The largely helical site considered here on dimethylmenaquinone methyltransferase mixes arginines and small polar residues with leucines and cysteines. A binder must cover the nonpolar surface while compensating charged and polar groups for the water they lose. All structures and effects described are computed predictions, with no binding measured.

Target sequence: MDLSTRKQALEARRAELTGHLSAVEQALDAPMPKDWEDRSSERQGDEVLESLGLAEQDELRRIDAALARVREGSYGICAGCGALISDARLDLLPATPFCRTCARGTQR

Starting antibody Fv: VH: QVQLQQSGPELVRPGVSVKISCKGSGYTPKPVGYHWVKQSHAESLEWIGVIITLLGLTNYNQKFKDKATMTVDISSSTAYLELARLTSEDSAIYYCAREDDKDQDVEYWGQGTLVTVSS VL: DIVMTQTPKFLLVSAGDKVTITCKASQSVYNELTWYQQKPGQSPKLLIYYASTRNAGVPDRFTGSGYGTDFTFTISTVQAEDLAVYFCQQDLLTPLTFGGGTKVEIK

Predicted complex (target, then binder):
């Protein structure tokens, strides 16, 4: 898969996440329900929405970093060892800065 | 074809340390992960960690961080696992495994080193 | 840590039977799922990586499938030499974690 196609995929995913995070933010700002029975249910829903938003924010940061690497000409080069990251790995994890070996050495 | 030869069985008393070797065949000029895996019994495989050659990176399973020390000697293509302050719970077969170059799967396994800790 | 729940723990089968083993991950591992075979007295042997790709030299009767959290390993027509413990392993996040194993015996 060429670099242009990789960039387009990253941009498409970025737009999708941005839209989801905007919807999550709007839902968290929604007015309290009319009756008090629904307030407890809405707070449980808000905790779920916050967890989803944090996960998507983390992915968005990785995508922005990957797009920066596209601009710099370093996309697809492992930040740990300098080897090319396989197409199979980039198909699955398009925002990864690491080959499988280096990812294992840097994960906590 | 990569072959891994581990050092022989160890029979030791509690409180002693042991150091297991894992000699690889063939040289590669790029970073390679050597993994260590503990098998306490037939149904229990536990990942101890990985050491990456040339880069000096290690990553330990938190469960083993105070027990295990991984090192590598690049000139001899030999990875080492040191196990400290052994107890009977450390009795197991210990495997080294090396990643394949193409897809970096944990593919090549040594024959295993039996460690027996007896009183 | 990603917990790998492997079922069944034990199978007693006849030669020619189909063997099916399942593995569930506590969170998505995409296709980063490996199947190992360990024959008595031997080290683990990699059979399947990326959930469904057979390693070089692995017979066609061994297949894997799945994506995300639910994975299946199949031996289509089991043979006497397939007596072993089979393990799944996730390879997405460290610590790399294994299923509890499935012992396959041939009667």
């Amino acid at each position: 898969m060429d670099l242009s196609t990789r960039k387009q995929a990253l941009e498409a995913r970025r737009a999708e996440l941005t839209g989801h995070l905007s919807a999550v933010e709007q839902a968290l700002d929604a007015p309290m329900p009319k009756d008090w029975e629904d307030r407890s249910s809405e707070r449980q829903g808000d905790e779920v929405l916050e967890s989803l938003g944090l996960a998507e924010q983390d992915e968005l940061r990785r995508i922005d970093a990957a797009l920066a690497r596209v601009r710099e000409g370093s996309y697809g080069i492992c930040a740990g060892c300098g080897a090319l990251i396989s197409d199979a790995r980039l198909d699955l994890l398009p925002a990864t800065p690491f080959c499988r070996t280096c990812a294992r050495g840097t994960q906590r | 074809q990569v072959q891994l030869q581990q050092s022989g069985p160890e029979l030791v008393r509690p409180g002693v340390s042991v150091k297991i070797s894992c000699k690889g065949s063939g040289y590669t000029p790029k970073p390679v992960g050597y993994h260590w895996v503990k098998q306490s019994h037939a149904e229990s495989l536990e990942w101890i960690g990985v050491i990456i050659t040339l880069l000096g990176l290690t990553n330990y399973n938190q469960k083993f961080k105070d027990k295990a020390t991984m090192t590598v000697d690049i000139s001899s293509s030999t990875a080492y696992l040191e196990l400290a302050r052994l107890t009977s719970e450390d009795s197991a077969i210990y495997y080294c495994a090396r990643e394949d170059d193409k897809d970096q799967d944990v593919e090549y396994w040594g024959q295993g080193t039996l460690v027996t800790v007896s009183s | 840590d990603i917990v790998m729940t492997q079922t069944p723990k034990f199978l007693l089968v006849s030669a020619g039977d189909k063997v099916t083993i399942t593995c569930k991950a506590s969170q998505s591992v995409y296709n980063e799922l490996t199947w190992y075979q360990q024959k008595p007295g031997q080290s683990p042997k990699l059979l399947i990586y990326y959930a469904s790709t057979r390693n070089a030299g692995v017979p066609d009767r061994f297949t894997g499938s799945g994506y995300g959290t639910d994975f299946t390993f199949t031996i289509s027509t089991v043979q006497a030499e397939d007596l072993a413990v089979y393990f799944c392993q996730q390879d997405l996040l460290t610590p790399l974690t294994f299923g509890g194993g499935t012992k396959v015996e041939i009667k």

Numbering is sequential along each chain, and residues without a heavy-chain or light-chain label belong to the target. Each mutant is built on the best design so far, and its swaps are kept only where stated.

## Mutant 1

Heavy-chain L57E replaces a leucine grazing Gly105 and Thr106, and light-chain L93F one grazing Gln107. Judged against the starting design, the pair confers essentially no change in predicted binding. Both new side chains remain marginal to the interface, which probably explains the tolerance.

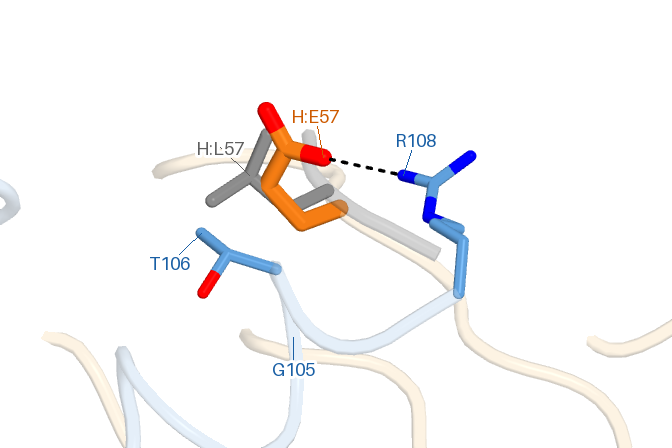
Heavy-chain L57E near Gly105, Thr106 and Arg108, with the old side chain gray, the new one orange and target residues blue. The close-ups each come from a single predicted structure, whose polar contacts are dashed; some don't hold up in repeat predictions, and the text doesn't count them.

## Mutant 2

Heavy-chain I52H alters a residue resting on Thr101, while heavy-chain L57N alters the light contact with Gly105 and Thr106. The mutant is a far weaker predicted hit than the best design so far. No reliable pose emerges. Polar histidine may fit poorly against the threonine methyl group, but the swaps cannot be separated.

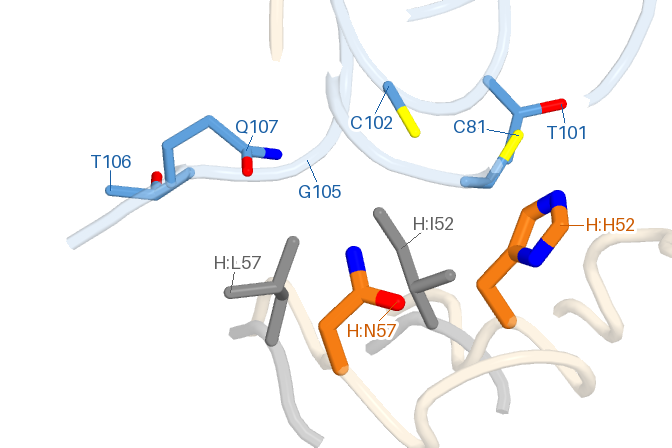
Heavy-chain I52H and L57N beside Thr101, Gly105 and Thr106.

## Mutant 3

Heavy-chain D105L replaces an aspartate salt-bridged to Arg100, and light-chain L93Y the leucine skimming Gln107. Together they are predicted to roughly preserve affinity. Both new residues make only slight contact, while light-chain Tyr50 gains a hydrogen bond to Arg100. The lost bridge seems dispensable, perhaps because other acids still serve that arginine.

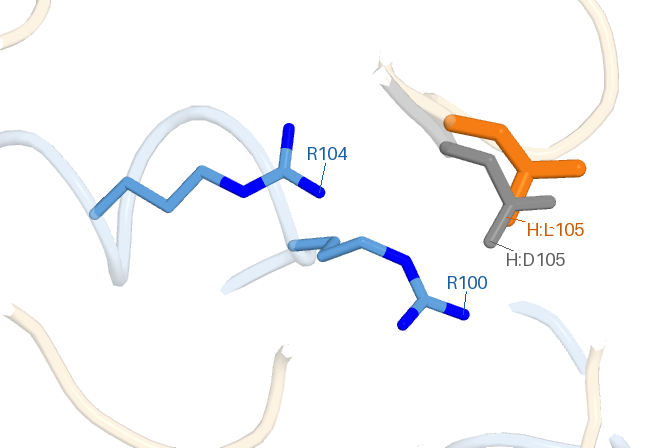
Heavy-chain D105L near Arg100 and Arg104.

## Mutant 4

Heavy-chain G33D adds a side chain where glycine brushes Thr101. Light-chain Y30T and Y50S replace rings lying against the target's Leu92 and Leu93 and against Arg100, respectively. Incorporating all three is expected to reduce affinity sharply. The complex cannot be modelled with confidence; lost aromatic cover and crowding near Thr101 are both plausible causes.

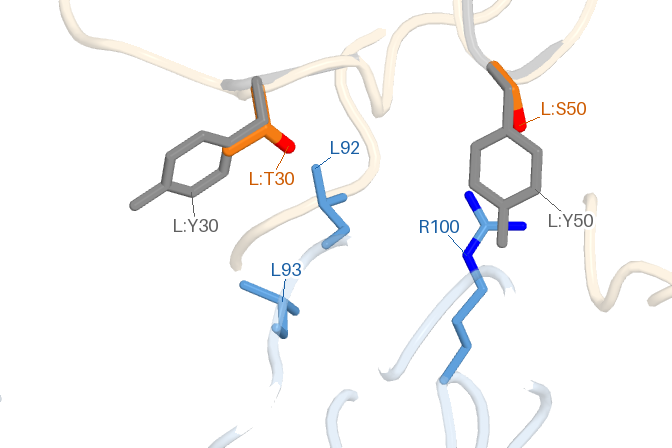
Light-chain Y30T and Y50S, overlaid on the earlier pose, with target Leu92, Leu93 and Arg100.

## Mutant 5

Heavy-chain G33A, beside Thr101, and light-chain Y50S, at Arg100, accompany light-chain T94I, where threonine touches Arg104 and hydrogen-bonds to Gln107. When these are applied, modelled binding weakens. Light-chain Ile94 packs against both residues but bonds only through its backbone, light-chain Ser50 loses steady contact, and heavy-chain Ala33 stays marginal. Either light-chain loss could contribute.

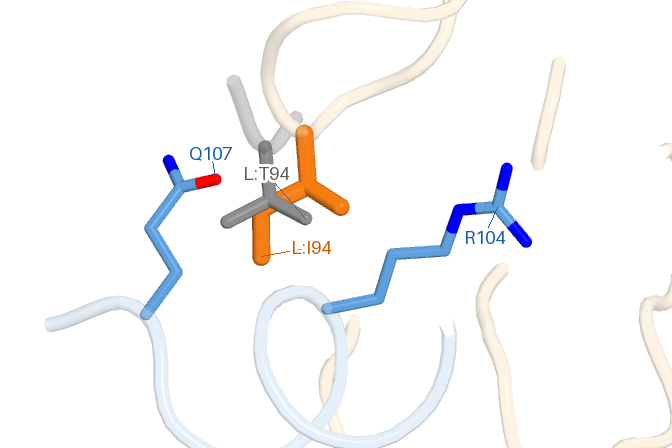
Light-chain T94I with Arg104 and Gln107.

## Mutant 6

Heavy-chain G33L and L57R alter slight contacts with Thr101 and with Gly105 and Thr106. Light-chain D91S replaces an aspartate bridging Arg100 and Arg104. The combination confers greatly diminished predicted binding, with no dependable pose. Removing an acid and adding a base plausibly suits this cationic patch poorly, though bulk beside Thr101 may also matter.

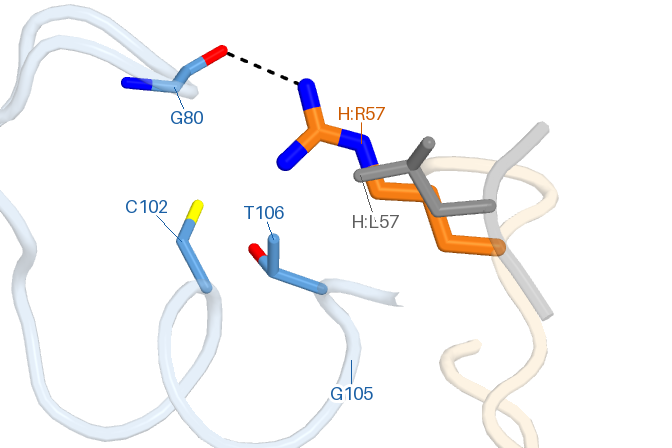
Heavy-chain L57R near Cys102, Gly105 and Thr106.

## Mutant 7

Heavy-chain T58D changes a residue just reaching Gly105, and light-chain Y50D the ring against Arg100. The mutant is a stronger predicted hit and becomes the best design so far. Light-chain Asp50 forms a salt bridge with Arg100, while heavy-chain Asp58 remains peripheral. Charge pairing, which serine could not supply here, is the likelier explanation, although neither swap is tested alone.

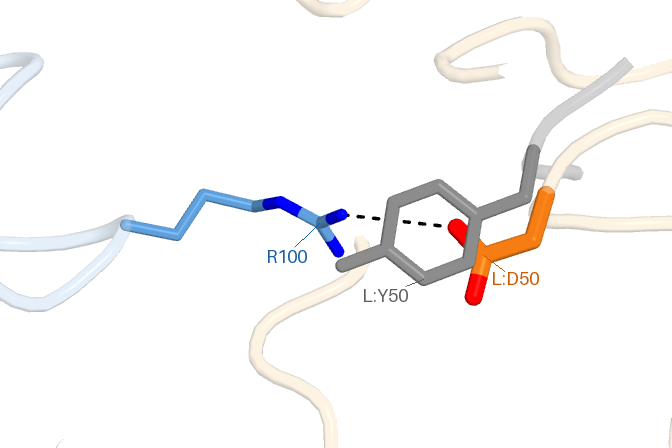
Light-chain Y50D with Arg100.

## Mutant 8

Heavy-chain D105N neutralizes a partner of Arg100, and light-chain V29I changes a residue without steady target contact. Compared with mutant 7, the pair is predicted to leave affinity about level. Heavy-chain Asn105 hydrogen-bonds to Arg100, and light-chain Ile29 stays off the interface. Charge again appears unnecessary at heavy-chain position 105.

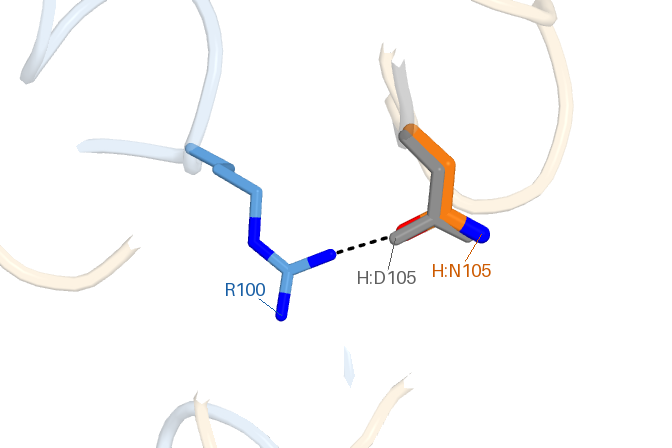
Heavy-chain D105N with Arg100.

## Mutant 9

Heavy-chain D105L replaces the same Arg100 partner, now with light-chain N31D at the fringe of target Leu92. Incorporating both should scarcely alter computed affinity. The new leucine merely brushes Arg100, and the new aspartate remains marginal. As in mutant 3, the remaining acids probably suffice.

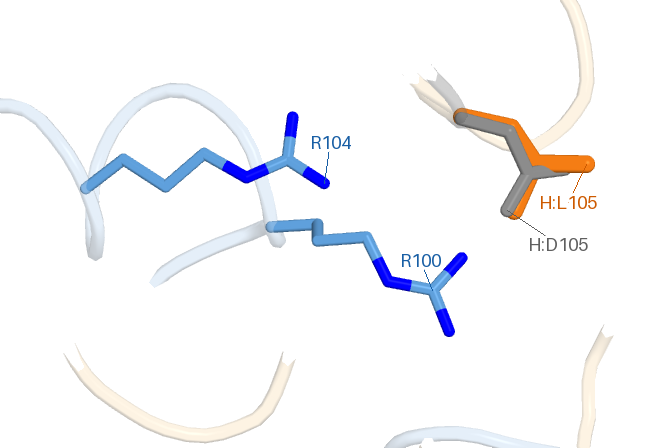
Heavy-chain D105L beside Arg100 and Arg104.

## Mutant 10

Heavy-chain L55Y enlarges a residue nestled against Cys81, and heavy-chain V106D changes one grazing Arg104. With these applied, predicted binding weakens greatly. The pose shifts: heavy-chain Tyr55 meets Arg13, Pro94 and Glu59, heavy-chain Asp106 finds no steady partner, and heavy-chain Gln104 loses its contact with Cys99 and its bond to the Arg100 backbone. The new contacts apparently fail to repay the disturbed core.

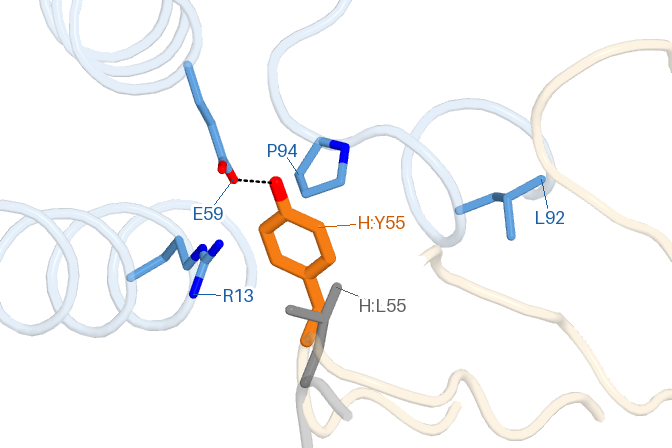
Heavy-chain L55Y with Arg13, Glu59 and Pro94, the old binder overlaid on the new pose.

## Mutant 11

Heavy-chain L57N, near Gly105 and Thr106, accompanies heavy-chain Q104L. The glutamine lies along Cys99, Arg100 and Thr101, hydrogen-bonding to the Arg100 and Thr101 backbones and the Thr101 hydroxyl. The pair confers much poorer predicted binding. Heavy-chain Leu104 keeps some packing and its backbone bond to Arg104, but cannot make the amide's bonds. Since heavy-chain Asn57 retains the old slight contacts, the missing amide is the likelier cause.

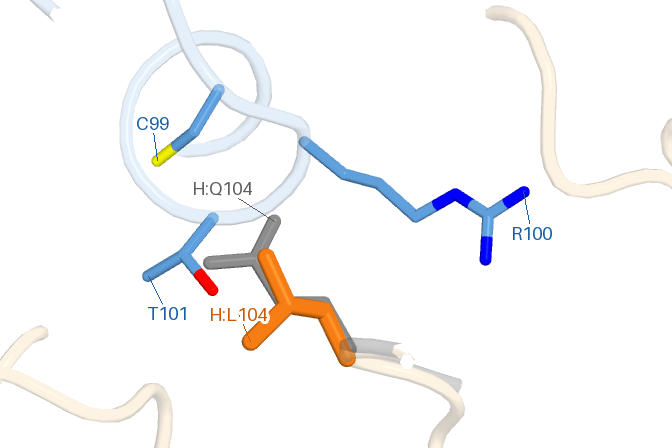
Heavy-chain Q104L with Cys99, Arg100 and Thr101.

## Mutant 12

Heavy-chain D105N joins light-chain E32L; both old residues bridge to Arg100, and the glutamate also touches target Leu92. The mutant is a stronger predicted hit and is now the best design so far. Heavy-chain Asn105 hydrogen-bonds to Arg100, and light-chain Leu32 rests on target Leu92. Light-chain Tyr67 and Leu92 gain contact with the target's leucines, although some contacts elsewhere lapse. D105N made little difference in mutant 8, which suggests that the benefit comes from placing hydrocarbon beside these leucines while other acids still pair with Arg100.

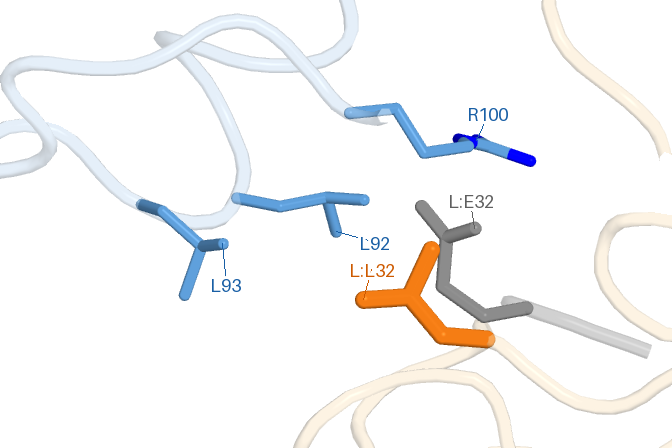
Light-chain E32L with target Leu92, Leu93 and Arg100.

## Mutant 13

Light-chain N31K, L92Y and L93F arrive together. The asparagine touches target Leu92, the first leucine contacts target Leu93 and bonds through its backbone to Gln107, and the second skims Gln107. The set is predicted to enhance affinity over mutant 12 and is carried forward. Light-chain Lys31 and Tyr92 retain the old contacts, while light-chain Phe93 lies against Gln107 and Arg108. Broader aromatic cover may help, but L93F brought no evident gain in mutant 1, so its value may depend on context.

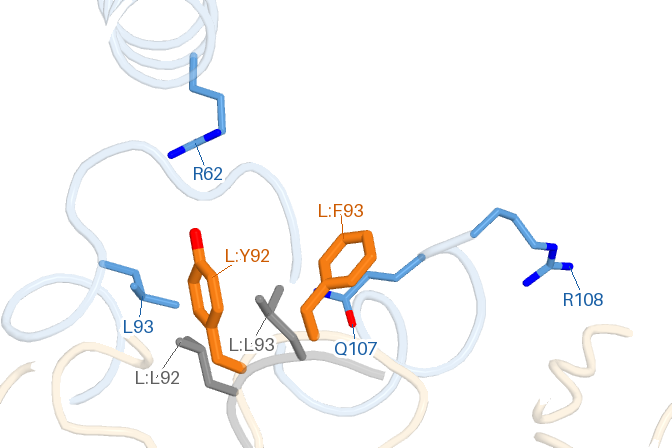
Light-chain L92Y and L93F with target Arg62, Leu93, Gln107 and Arg108.

## Mutant 14

Heavy-chain L57P alters the slight contact with Gly105 and Thr106. Light-chain Y92F removes the hydroxyl from a residue touching target Leu93 and backbone-bonded to Gln107. Incorporating them is expected to reduce affinity. The ring keeps its packing and the proline grazes Gly105, but the Gln107 bond disappears. The hydroxyl did not make that bond, so a small loop rearrangement may be responsible; the contacts do not show which swap matters.

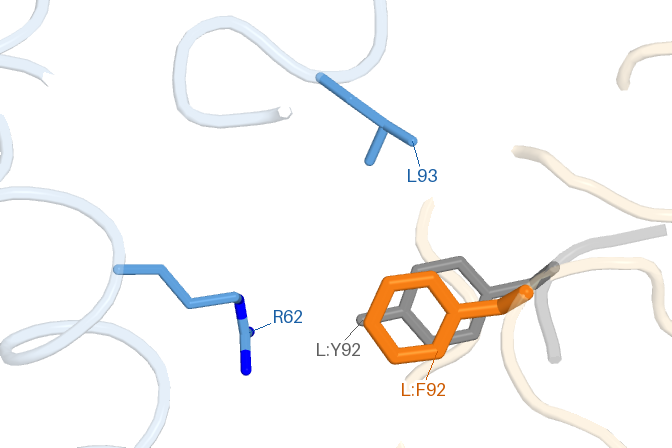
Light-chain Y92F with target Arg62 and Leu93.

## Mutant 15

Heavy-chain P31S and N105Q alter faint contacts with Thr101 and with Arg100 and Arg104, respectively. Light-chain D50F replaces the acid that bridges Arg100 and touches target Leu92. When all are applied, modelled binding weakens greatly. Light-chain Phe50 covers target Ala88, Leu92 and Arg100, heavy-chain Gln105 hydrogen-bonds to Arg100, and heavy-chain Ser31 loses contact. With nearby acids already removed, this salt bridge may be hard to spare, though losing proline could also loosen its loop.

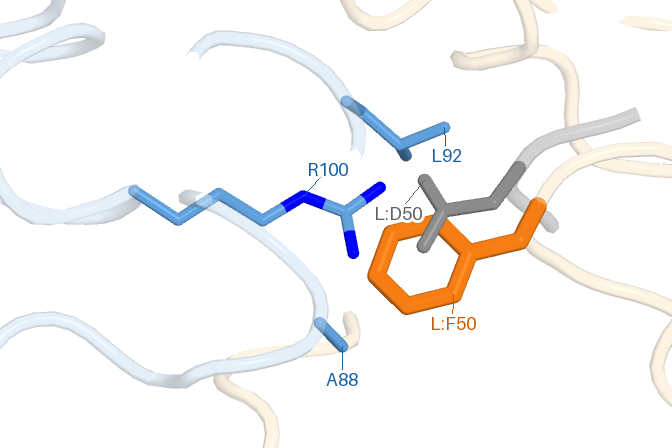
Light-chain D50F with target Ala88, Leu92 and Arg100.

## Mutant 16

Light-chain D91E lengthens the acid bridging Arg100 and Arg104, and light-chain L96N replaces a leucine against Arg104. They confer diminished predicted binding. The glutamate bridges only Arg104, the asparagine hardly reaches it, and several contacts with Gln107 lapse. Side-chain length and nonpolar support may therefore matter alongside charge.

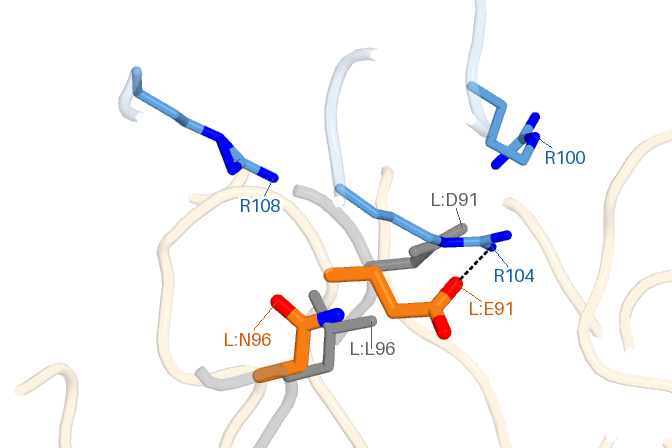
Light-chain D91E and L96N with Arg100, Arg104 and Arg108.

## Mutant 17

Heavy-chain Q104W replaces the glutamine bonded to Arg100 and Thr101, and light-chain D91Y the aspartate bridging Arg100 and Arg104. The mutant is a far weaker predicted hit than the best design so far. No credible pose is obtained. Large rings probably cannot reproduce these closely fitted polar interactions, although their separate effects are unknown.

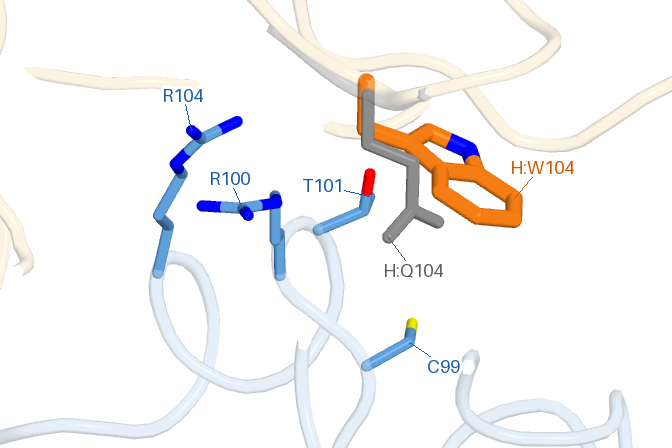
Heavy-chain Q104W, overlaid on the earlier pose, with Cys99, Arg100, Thr101 and Arg104.

## Mutant 18

Heavy-chain G33Q enlarges the glycine beside Thr101. Heavy-chain E99Y replaces a glutamate hydrogen-bonded to Thr101 and salt-bridged to Arg104. The pair is predicted to reduce affinity severely. Heavy-chain Gln33 bonds to both target residues, but the tyrosine only leans on Arg104, the pose shifts, and heavy-chain Asn59 and Gln104 lose bonds to the target backbone. Neutral bonds seem unable to offset the lost charge pair and added bulk.

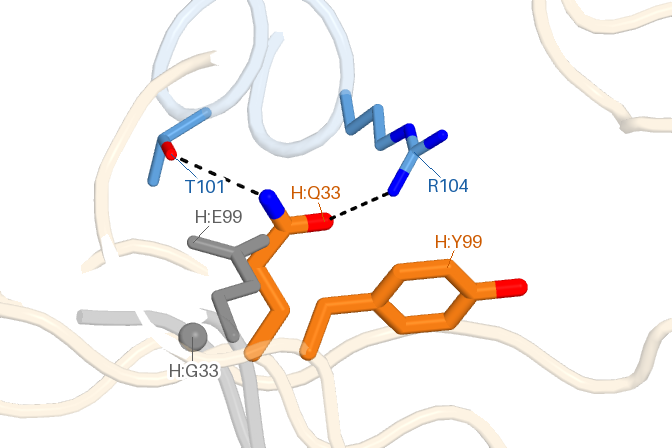
Heavy-chain E99Y and G33Q with Thr101 and Arg104.

## What the predictions favor

The best design overall is mutant 13, carrying heavy-chain T58D and D105N and light-chain N31K, E32L, Y50D, L92Y and L93F. Its interface is confidently modelled, and its predicted binding is far better than at the start.

Final sequence: VH: QVQLQQSGPELVRPGVSVKISCKGSGYTPKPVGYHWVKQSHAESLEWIGVIITLLGLDNYNQKFKDKATMTVDISSSTAYLELARLTSEDSAIYYCAREDDKDQNVEYWGQGTLVTVSS VL: DIVMTQTPKFLLVSAGDKVTITCKASQSVYKLLTWYQQKPGQSPKLLIYDASTRNAGVPDRFTGSGYGTDFTFTISTVQAEDLAVYFCQQDYFTPLTFGGGTKVEIK

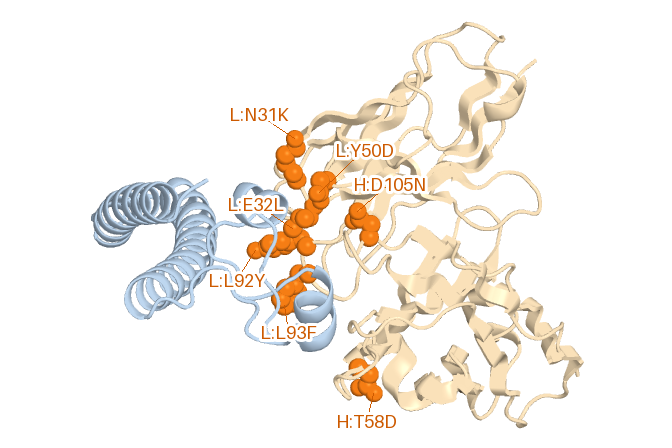
The final complex, with the target pale blue, the binder pale orange and side chains differing from the start as orange spheres.

The predictions favor precisely placed acids: light-chain Asp50 at Arg100, heavy-chain Glu99 at Arg104, and light-chain Asp91 between them. The heavy-chain Gln104 amide secures Arg100 and Thr101, while heavy-chain Asn59 and light-chain Thr94 bond to the stretch around Gln107. Charge appears dispensable at heavy-chain position 105.

Around this polar core, the models prefer hydrophobic cover: light-chain Tyr30, Leu32 and Tyr92 at target Leu93, light-chain Phe93 along Gln107 and Arg108, and light-chain Leu96 at Arg104. Heavy-chain Ile52 and Leu55 cover Thr101 and Cys81.

Because swaps always come in combination, individual assignments remain inferences. The predictions nonetheless argue against enlarging heavy-chain Gly33, lengthening light-chain Asp91, or replacing the core acids and glutamine with bulky or nonpolar side chains.